Q: The target is a phosphoserine phosphatase RsbU N-terminal domain-containing protein from Micrococcales, possibly just one domain of it.

Target sequence: MSPHRPARLVVDDLTQDYRATLRRFLPRRDEAARESAYELGRHAFTGGISLLVMTRIHQNVAIEVLRETGPDDRVDVAERSGELLLEVLAAYDMSHRSVLEPRHDDRTP

Starting nanobody, numbered sequentially like the target: QVQLQESGGGLVQPGGSLRLSCAASGSDLIIRIFGWYRQDPGKGRELVALIAKIGVPAYAGSVKGRFTISRDNAKNTVYLEMSSLKPEDTAVYYCNADVQISRTSLEDFWGQGTQVTVSS

Predicted structure:
């Protein structure tokens, strides 16, 4: 564990920024929030946060929001939160592919 | 109460550059997301850029490569450096901030806007 390395990318700050992003997204599917979620996923991947940890962050934040959500809106909110999770997963998927199958142009000896 | 003060707007020739600033004031602020939006008359407000507290930015496709958002967390200030400006960038630019008010609650605030005009 490197306390002063990405100390600046602390799991707590990632969680709080993700929470803000999800809450911005949910009312209107804000395009800005959708793109921010993708970029948070890329940032988390680069910072060594496993997909399982990021997914747990999402789960915890989504449950927080659902507890605040009235019965009539819960299905919609759950659906929208899933959409945002897919953005994060896409970032991990694209980043994982780049690590496993780098383009030869970038790796030519 | 959180107040956002924008500055840096103005008139510029196509291809020129501007730097917008927005300072947030208030007690004990934790701003999770700063954003810049813009609005043409008769249209809705559109995303320009966002930046999370941990420094992760996001941009609209129309401005990628030309605009850079950054933030100074110590000053609670967000910046938008705009380069290669085009007439279609002409708009009122609004600062937006999502402020953390509890462990799980946010409240968003908007500035009054600053005019950017790119003369053709």
């Amino acid at each position: 564990m490197s306390p002063h390395r990405p100390a600046r990318l602390v799991v707590d700050d990632l969680t709080q920024d993700y929470r803000a992003t999800l809450r911005r997204f949910l009312p209107r599917r804000d395009e800005a929030a959708r793109e921010s979620a993708y970029e948070l996923g890329r940032h988390a991947f680069t910072g060594g946060i496993s997909l399982l940890v990021m997914t747990r962050i999402h789960q915890n934040v989504a449950i927080e929001v659902l507890r605040e959500t009235g019965p009539d809106d819960r299905v919609d909110v759950a659906e929208r939160s899933g959409e945002l999770l897919l953005e994060v997963l896409a970032a991990y998927d694209m980043s994982h592919r780049s690590v496993l199958e780098p383009r030869h142009d970038d790796r030519t000896p | 109460q959180v107040q956002l003060q924008e500055s840096g707007g103005g008139l510029v020739q196509p291809g020129g550059s501007l730097r917008l600033s927005c300072a947030a004031s208030g007690s004990d602020l934790i701003i999770r997301i700063f954003g810049w939006y813009r609005q043409d008359p008769g249209k809705g407000r559109e995303l320009v850029a966002l930046i999370a507290k941990i420094g992760v930015p996001a941009y609209a496709g129309s401005v990628k490569g030309r605009f850079t958002i950054s933030r100074d967390n110590a000053k609670n200030t967000v910046y938008l450096e705009m380069s290669s400006l085009k007439p279609e960038d002409t708009a009122v630019y609004y600062c937006n901030a999502d402020v953390q008010i509890s462990r799980t609650s946010l409240e968003d605030f908007w500035g009054q806007g600053t005019q950017v005009t790119v003369s053709s």

A: All structures and outcomes here are computed, not measured, and real binding may differ.

Q: In the nanobody's CDR2, A52 rests on target D17, and V56 on target E39, L40 and H43. What does A52T/V56I do?

A: Predicted binding is essentially unchanged, so the starting design remains the baseline. T52 adds a hydrogen bond to D17, and I56 keeps valine's partners. Nanobody L50 and I54 lose contact with target R24 and L40, respectively, which may offset any gain.

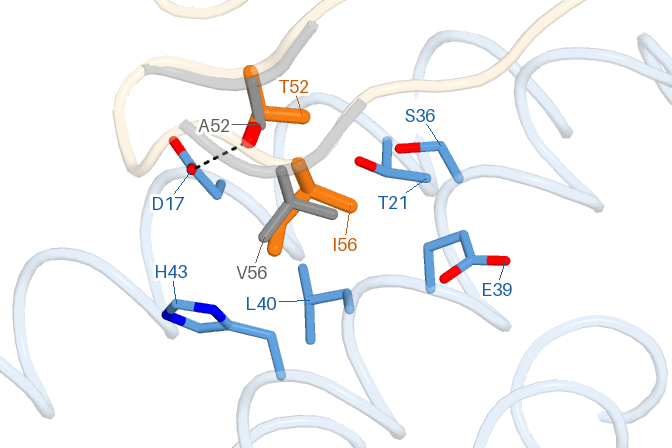
V56I and A52T near target D17, E39, L40 and H43, with old side chains gray, new ones orange and target residues blue. Only one of the repeated predictions is pictured each time, with dashes for its possible hydrogen bonds; the discussion ignores those that don't recur across predictions.

Q: I33 in CDR1 sits against target A20 and T21, while Y59 in CDR2 grazes target E35. What about I33V/Y59F?

A: Computed binding falls sharply, and no reliable bound pose emerges. Trimming isoleucine may loosen the fit against the target helix, but the loss of tyrosine's hydroxyl could also be responsible.

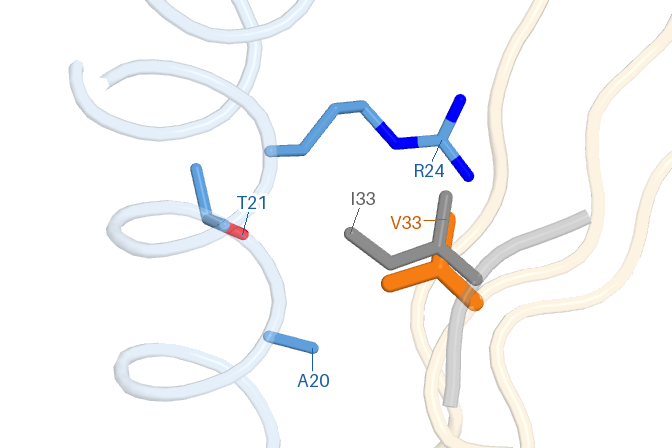
I33V beside target A20, T21 and R24.

Q: R103 in CDR3 forms a salt bridge with target E64, and its backbone hydrogen-bonds to target R19, whose positive charge is close by. How does R103Y fare?

A: Predicted binding is improved, making this the baseline. Y103 gives up the salt bridge but hydrogen-bonds to target D12, lies against Q16, and bonds through its backbone to Q16 and R19. Relieving the repulsion from R19 probably helps, along with the new contacts.

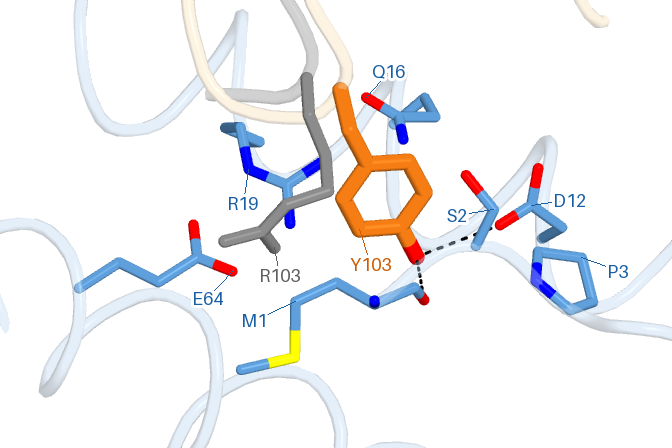
R103Y among target D12, Q16, R19 and E64.

Q: Y59R/Y103W replaces that tyrosine, bonded to target D12, and the one brushing target E35. What happens?

A: The variant scores far below the baseline, with no dependable pose. Tryptophan is bulkier and lacks the hydroxyl suited to D12, while arginine brings a new charge to CDR2. Either could be the cause.

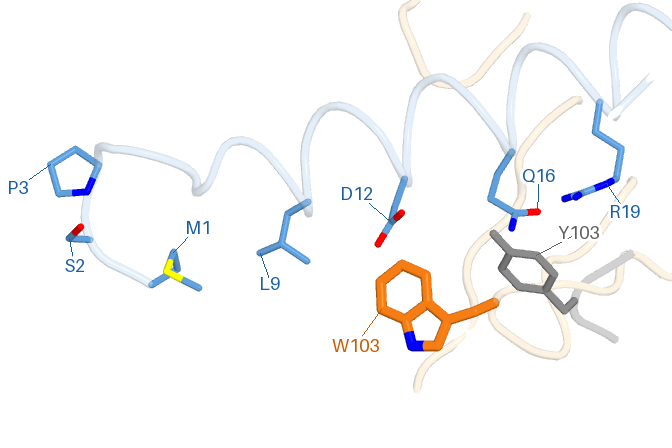
Y103W near target D12, Q16 and R19.

Q: R32 in CDR1 forms salt bridges with target D13 and D17, hydrogen-bonds to the D13 backbone and leans on Q16. What does R32S do?

A: It is predicted to be severely damaging, leaving the nanobody's placement uncertain. Serine is short and neutral, so it presumably cannot stand in for arginine at this acidic patch.

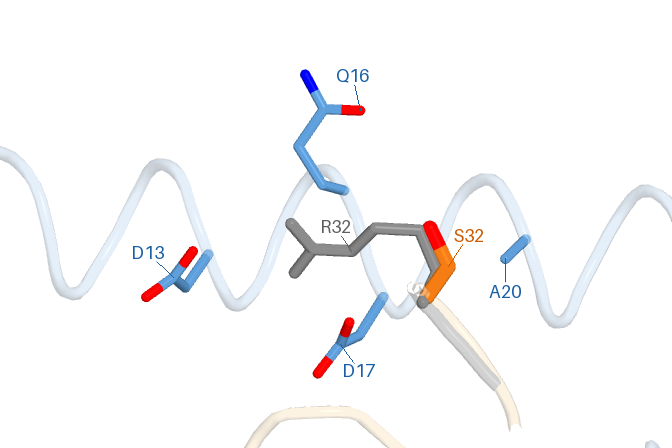
R32S laid onto the earlier design's pose, with target D13, Q16, D17 and A20.

Q: D108 in CDR3 has no consistent contact with the target. And D108E?

A: Computed binding goes up, and the swap is carried forward. E108 only just reaches target R24. The longer side chain may bring its negative charge nearer that arginine, though so faint a contact explains little.

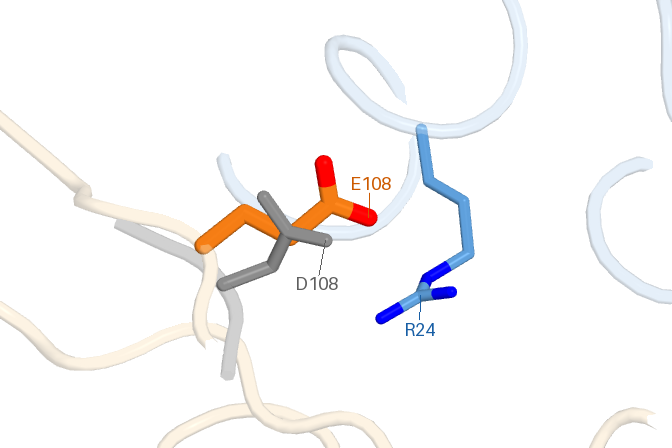
D108E beside target R24.

Q: Q100 in CDR3 lies against target Q16. How does Q100F compare?

A: Predicted binding is greatly reduced, and no convincing complex forms. A rigid aromatic ring may fit poorly beside Q16, where the flexible glutamine could adjust.

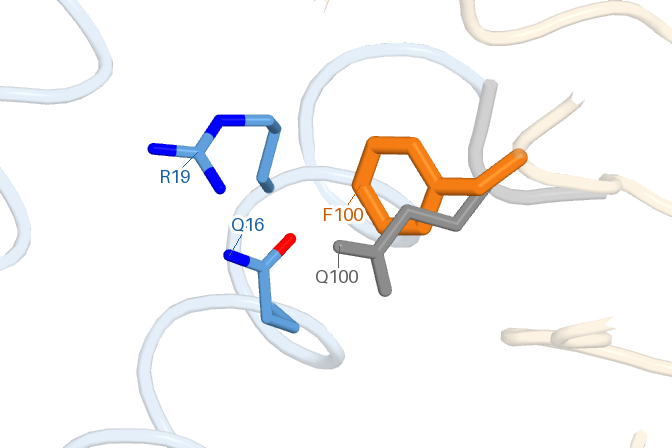
Q100F laid onto the earlier design's pose, with target Q16 and R19.

Q: Nanobody R32 still pairs with target D13 and D17 and touches Q16. What about R32V?

A: This scores far below the baseline, without a trustworthy pose. Neither a small polar residue nor a small hydrophobic one substitutes here, which suggests that arginine's charge and reach matter.

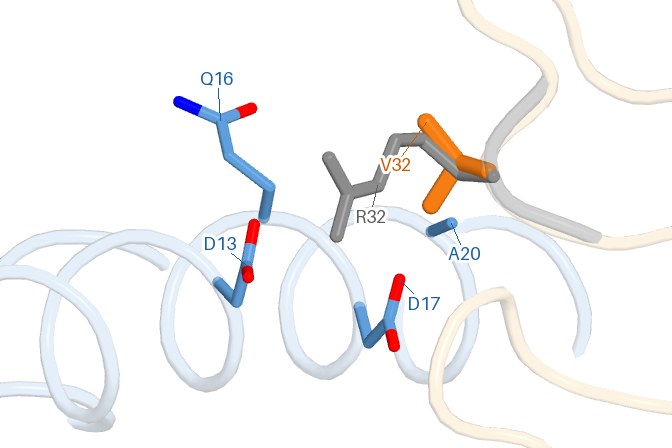
R32V laid onto the earlier design's pose, with target D13, Q16, D17 and A20.

Q: I54 in CDR2 nestles among target D13, D17, L40 and H43, its backbone bonded to D17. N96 in CDR3 hydrogen-bonds to target R24. What comes of I54T/N96R?

A: Computed binding drops steeply, and the bound arrangement becomes unclear. Threonine offers less hydrophobic surface to L40 and H43, and arginine at 96 would put a positive charge beside R24. Both are plausible causes, and this variant cannot separate them.

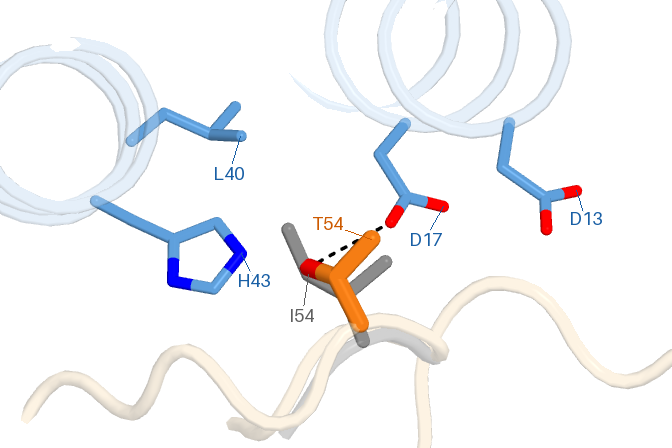
I54T among target D13, D17, L40 and H43.

Q: T104 in CDR3 touches target E64. What does T104M change?

A: The swap is predicted to be tolerated, and the baseline stays. Methionine also rests on E64, apparently finding no further partner for its extra length.

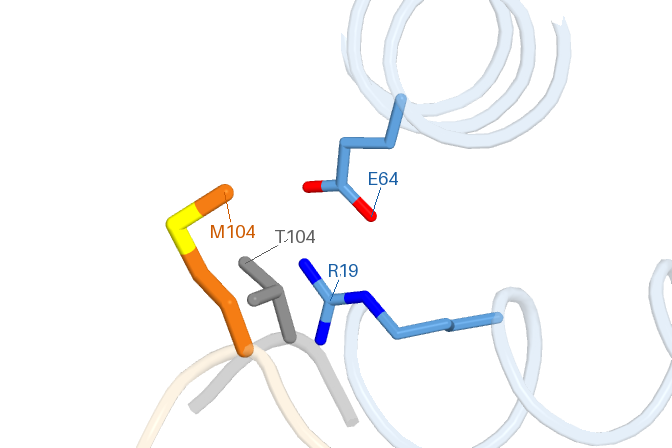
T104M near target R19 and E64.

Q: In CDR2, L50 now contacts target A32 and A33, and K53 bonds through its backbone to target D17. How does L50T/K53R do?

A: The pair is predicted to be advantageous and becomes the baseline. T50 only skims target R24 and S36, while R53 keeps the backbone bond. Nanobody I54 gains contact with target L14, while nanobody L47 and Q100 lose target D30 and Q16, respectively. The interface may settle a little differently, but neither swap can be credited alone.

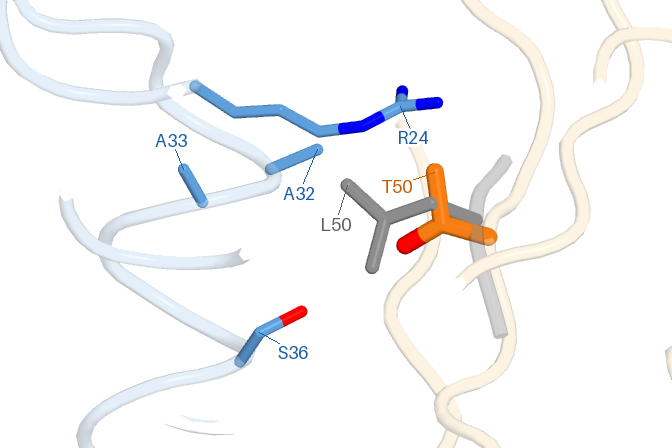
L50T near target R24, A32, A33 and S36.

Q: Nanobody A52 rests on target D17, and the backbone of Y59 now hydrogen-bonds to target E35. What about A52V/Y59H?

A: Predicted binding is improved, and both swaps are kept. V52 still lies against D17, while H59 makes only glancing contact with E35. Valine may fill the space better, but similarly sized threonine brought no gain when paired with V56I, so the contacts leave the cause open.

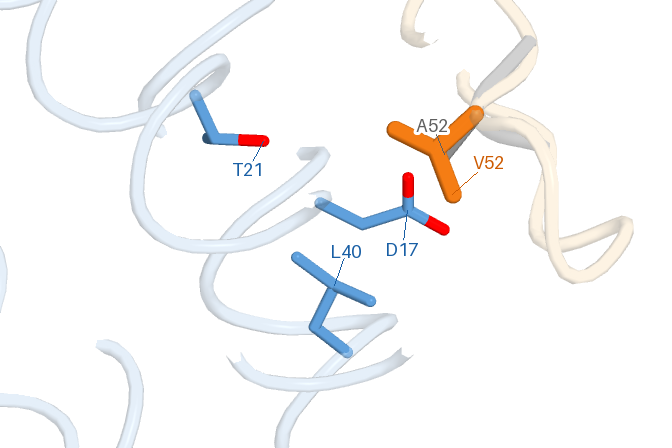
A52V near target D17, T21 and L40.

Q: A58 in CDR2 sits against target E35 and S36. What follows from A58I?

A: Computed binding goes up, giving a new baseline. I58 keeps both partners and extends to target A32 and E39. The larger side chain likely covers helix surface that alanine could not reach.

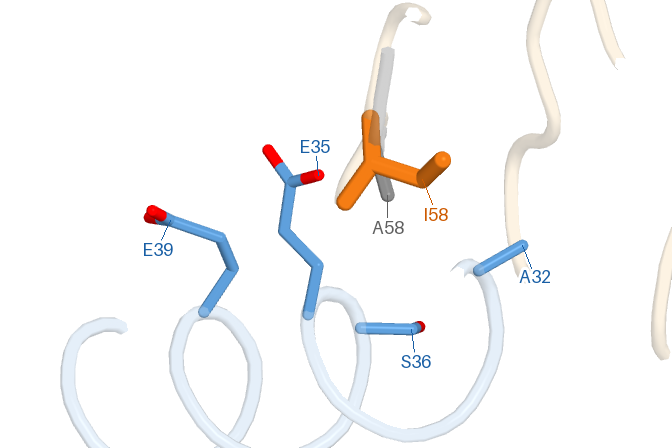
A58I beside target A32, E35, S36 and E39.

Q: L106 in CDR3 contacts target A20. How does L106Y compare?

A: It scores about level with the baseline, so leucine stays. Y106 spreads over target R19, A20 and R23 and hydrogen-bonds to the side chain and backbone of Q16. Nanobody Q100 also bonds to Q16, but framework Y37 loses its hydrogen bond to target R24, possibly cancelling the gains.

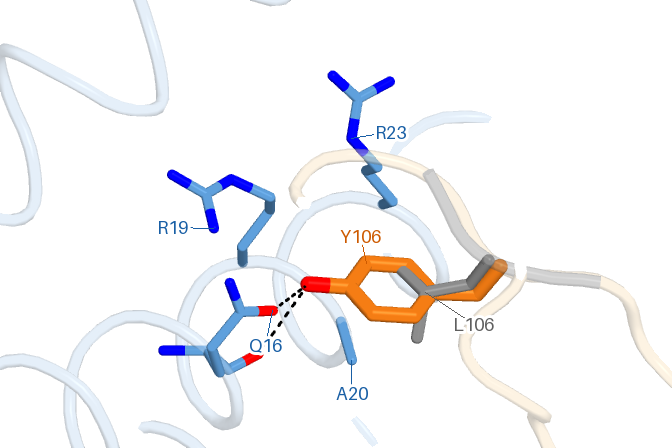
L106Y among target Q16, R19, A20 and R23.

Q: Nanobody Q100 now barely reaches target Q16. What does Q100M do?

A: Predicted binding holds steady, and the swap is not kept. M100 makes fuller contact with Q16. Its tolerance, unlike phenylalanine's, suggests that this position needs flexibility more than polarity.

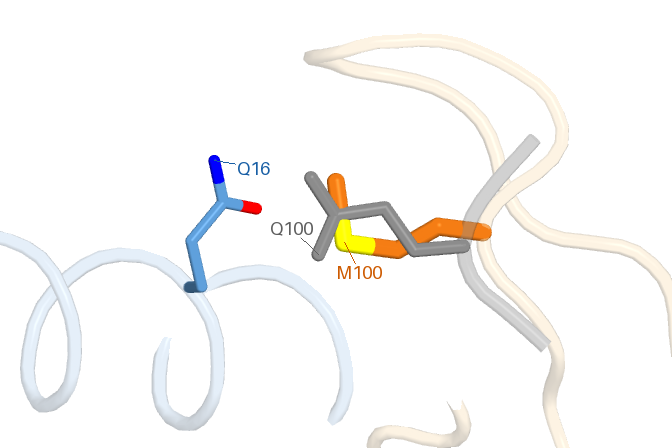
Q100M beside target Q16.

Q: Nanobody R53 bonds through its backbone to target D17. Y103 hydrogen-bonds to target D12, rests on Q16 and makes backbone bonds to Q16 and R19. What about R53S/Y103H?

A: Computed binding is about the same, so the baseline stands. The backbone bonds at both positions persist, S53 adds a side-chain bond to D17, and H103 bonds to Q16 instead of D12. Nanobody R32 loses its bond to the target's D13 backbone, so gains and losses may balance.

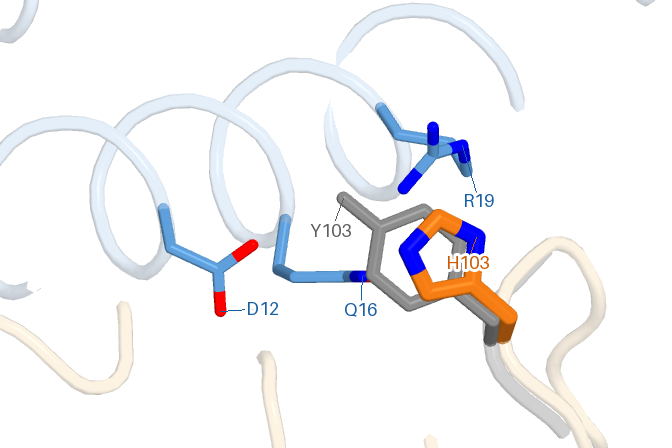
Y103H near target D12, Q16 and R19.

Q: Which design is best overall?

A: The one carrying L50T/A52V/K53R/A58I/Y59H/R103Y/D108E. Its predicted binding is far above that of the starting design, and its interface is modelled with confidence.

Final sequence: QVQLQESGGGLVQPGGSLRLSCAASGSDLIIRIFGWYRQDPGKGRELVATIVRIGVPIHAGSVKGRFTISRDNAKNTVYLEMSSLKPEDTAVYYCNADVQISYTSLEEFWGQGTQVTVSS

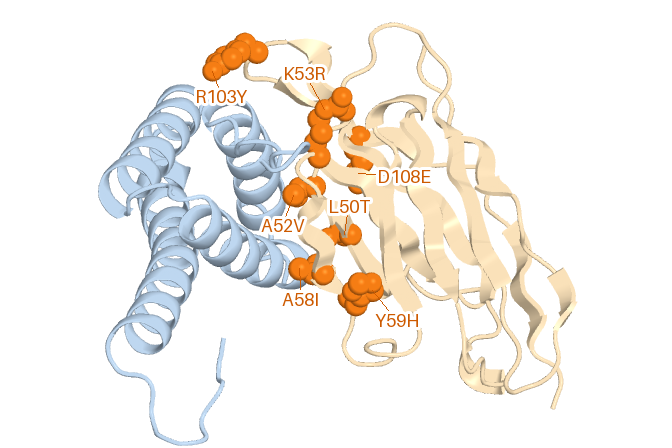
The final complex, with the target pale blue, the nanobody pale orange and side chains that differ from the start as orange spheres.

Q: What does this target want from a binder?

A: The predictions favor a long, positive side chain at nanobody position 32, facing target D13 and D17. They favor polar or acidic partners around target R24, supplied by Y37, N96, D98 and, marginally, E108.

Branched hydrophobic residues suit the helical surfaces: nanobody I33 on target A20, I54 and V56 against target L40 and H43, and I58 along the stretch from target A32 to E39. The backbone of nanobody positions 53 and 54 bonds to target D17. At 103, a neutral ring that can hydrogen-bond, such as tyrosine, fits near target D12, Q16 and R19.

The predictions argue against small residues at 32, a bulky rigid ring at 100 and, probably, positive charge beside target R19. Shrinking I33 or I54, arginine at 59 or 96, phenylalanine at 59 and tryptophan at 103 are also suspect, although each appears only in a paired swap. Extra contacts at 100 or 106 bring no predicted gain.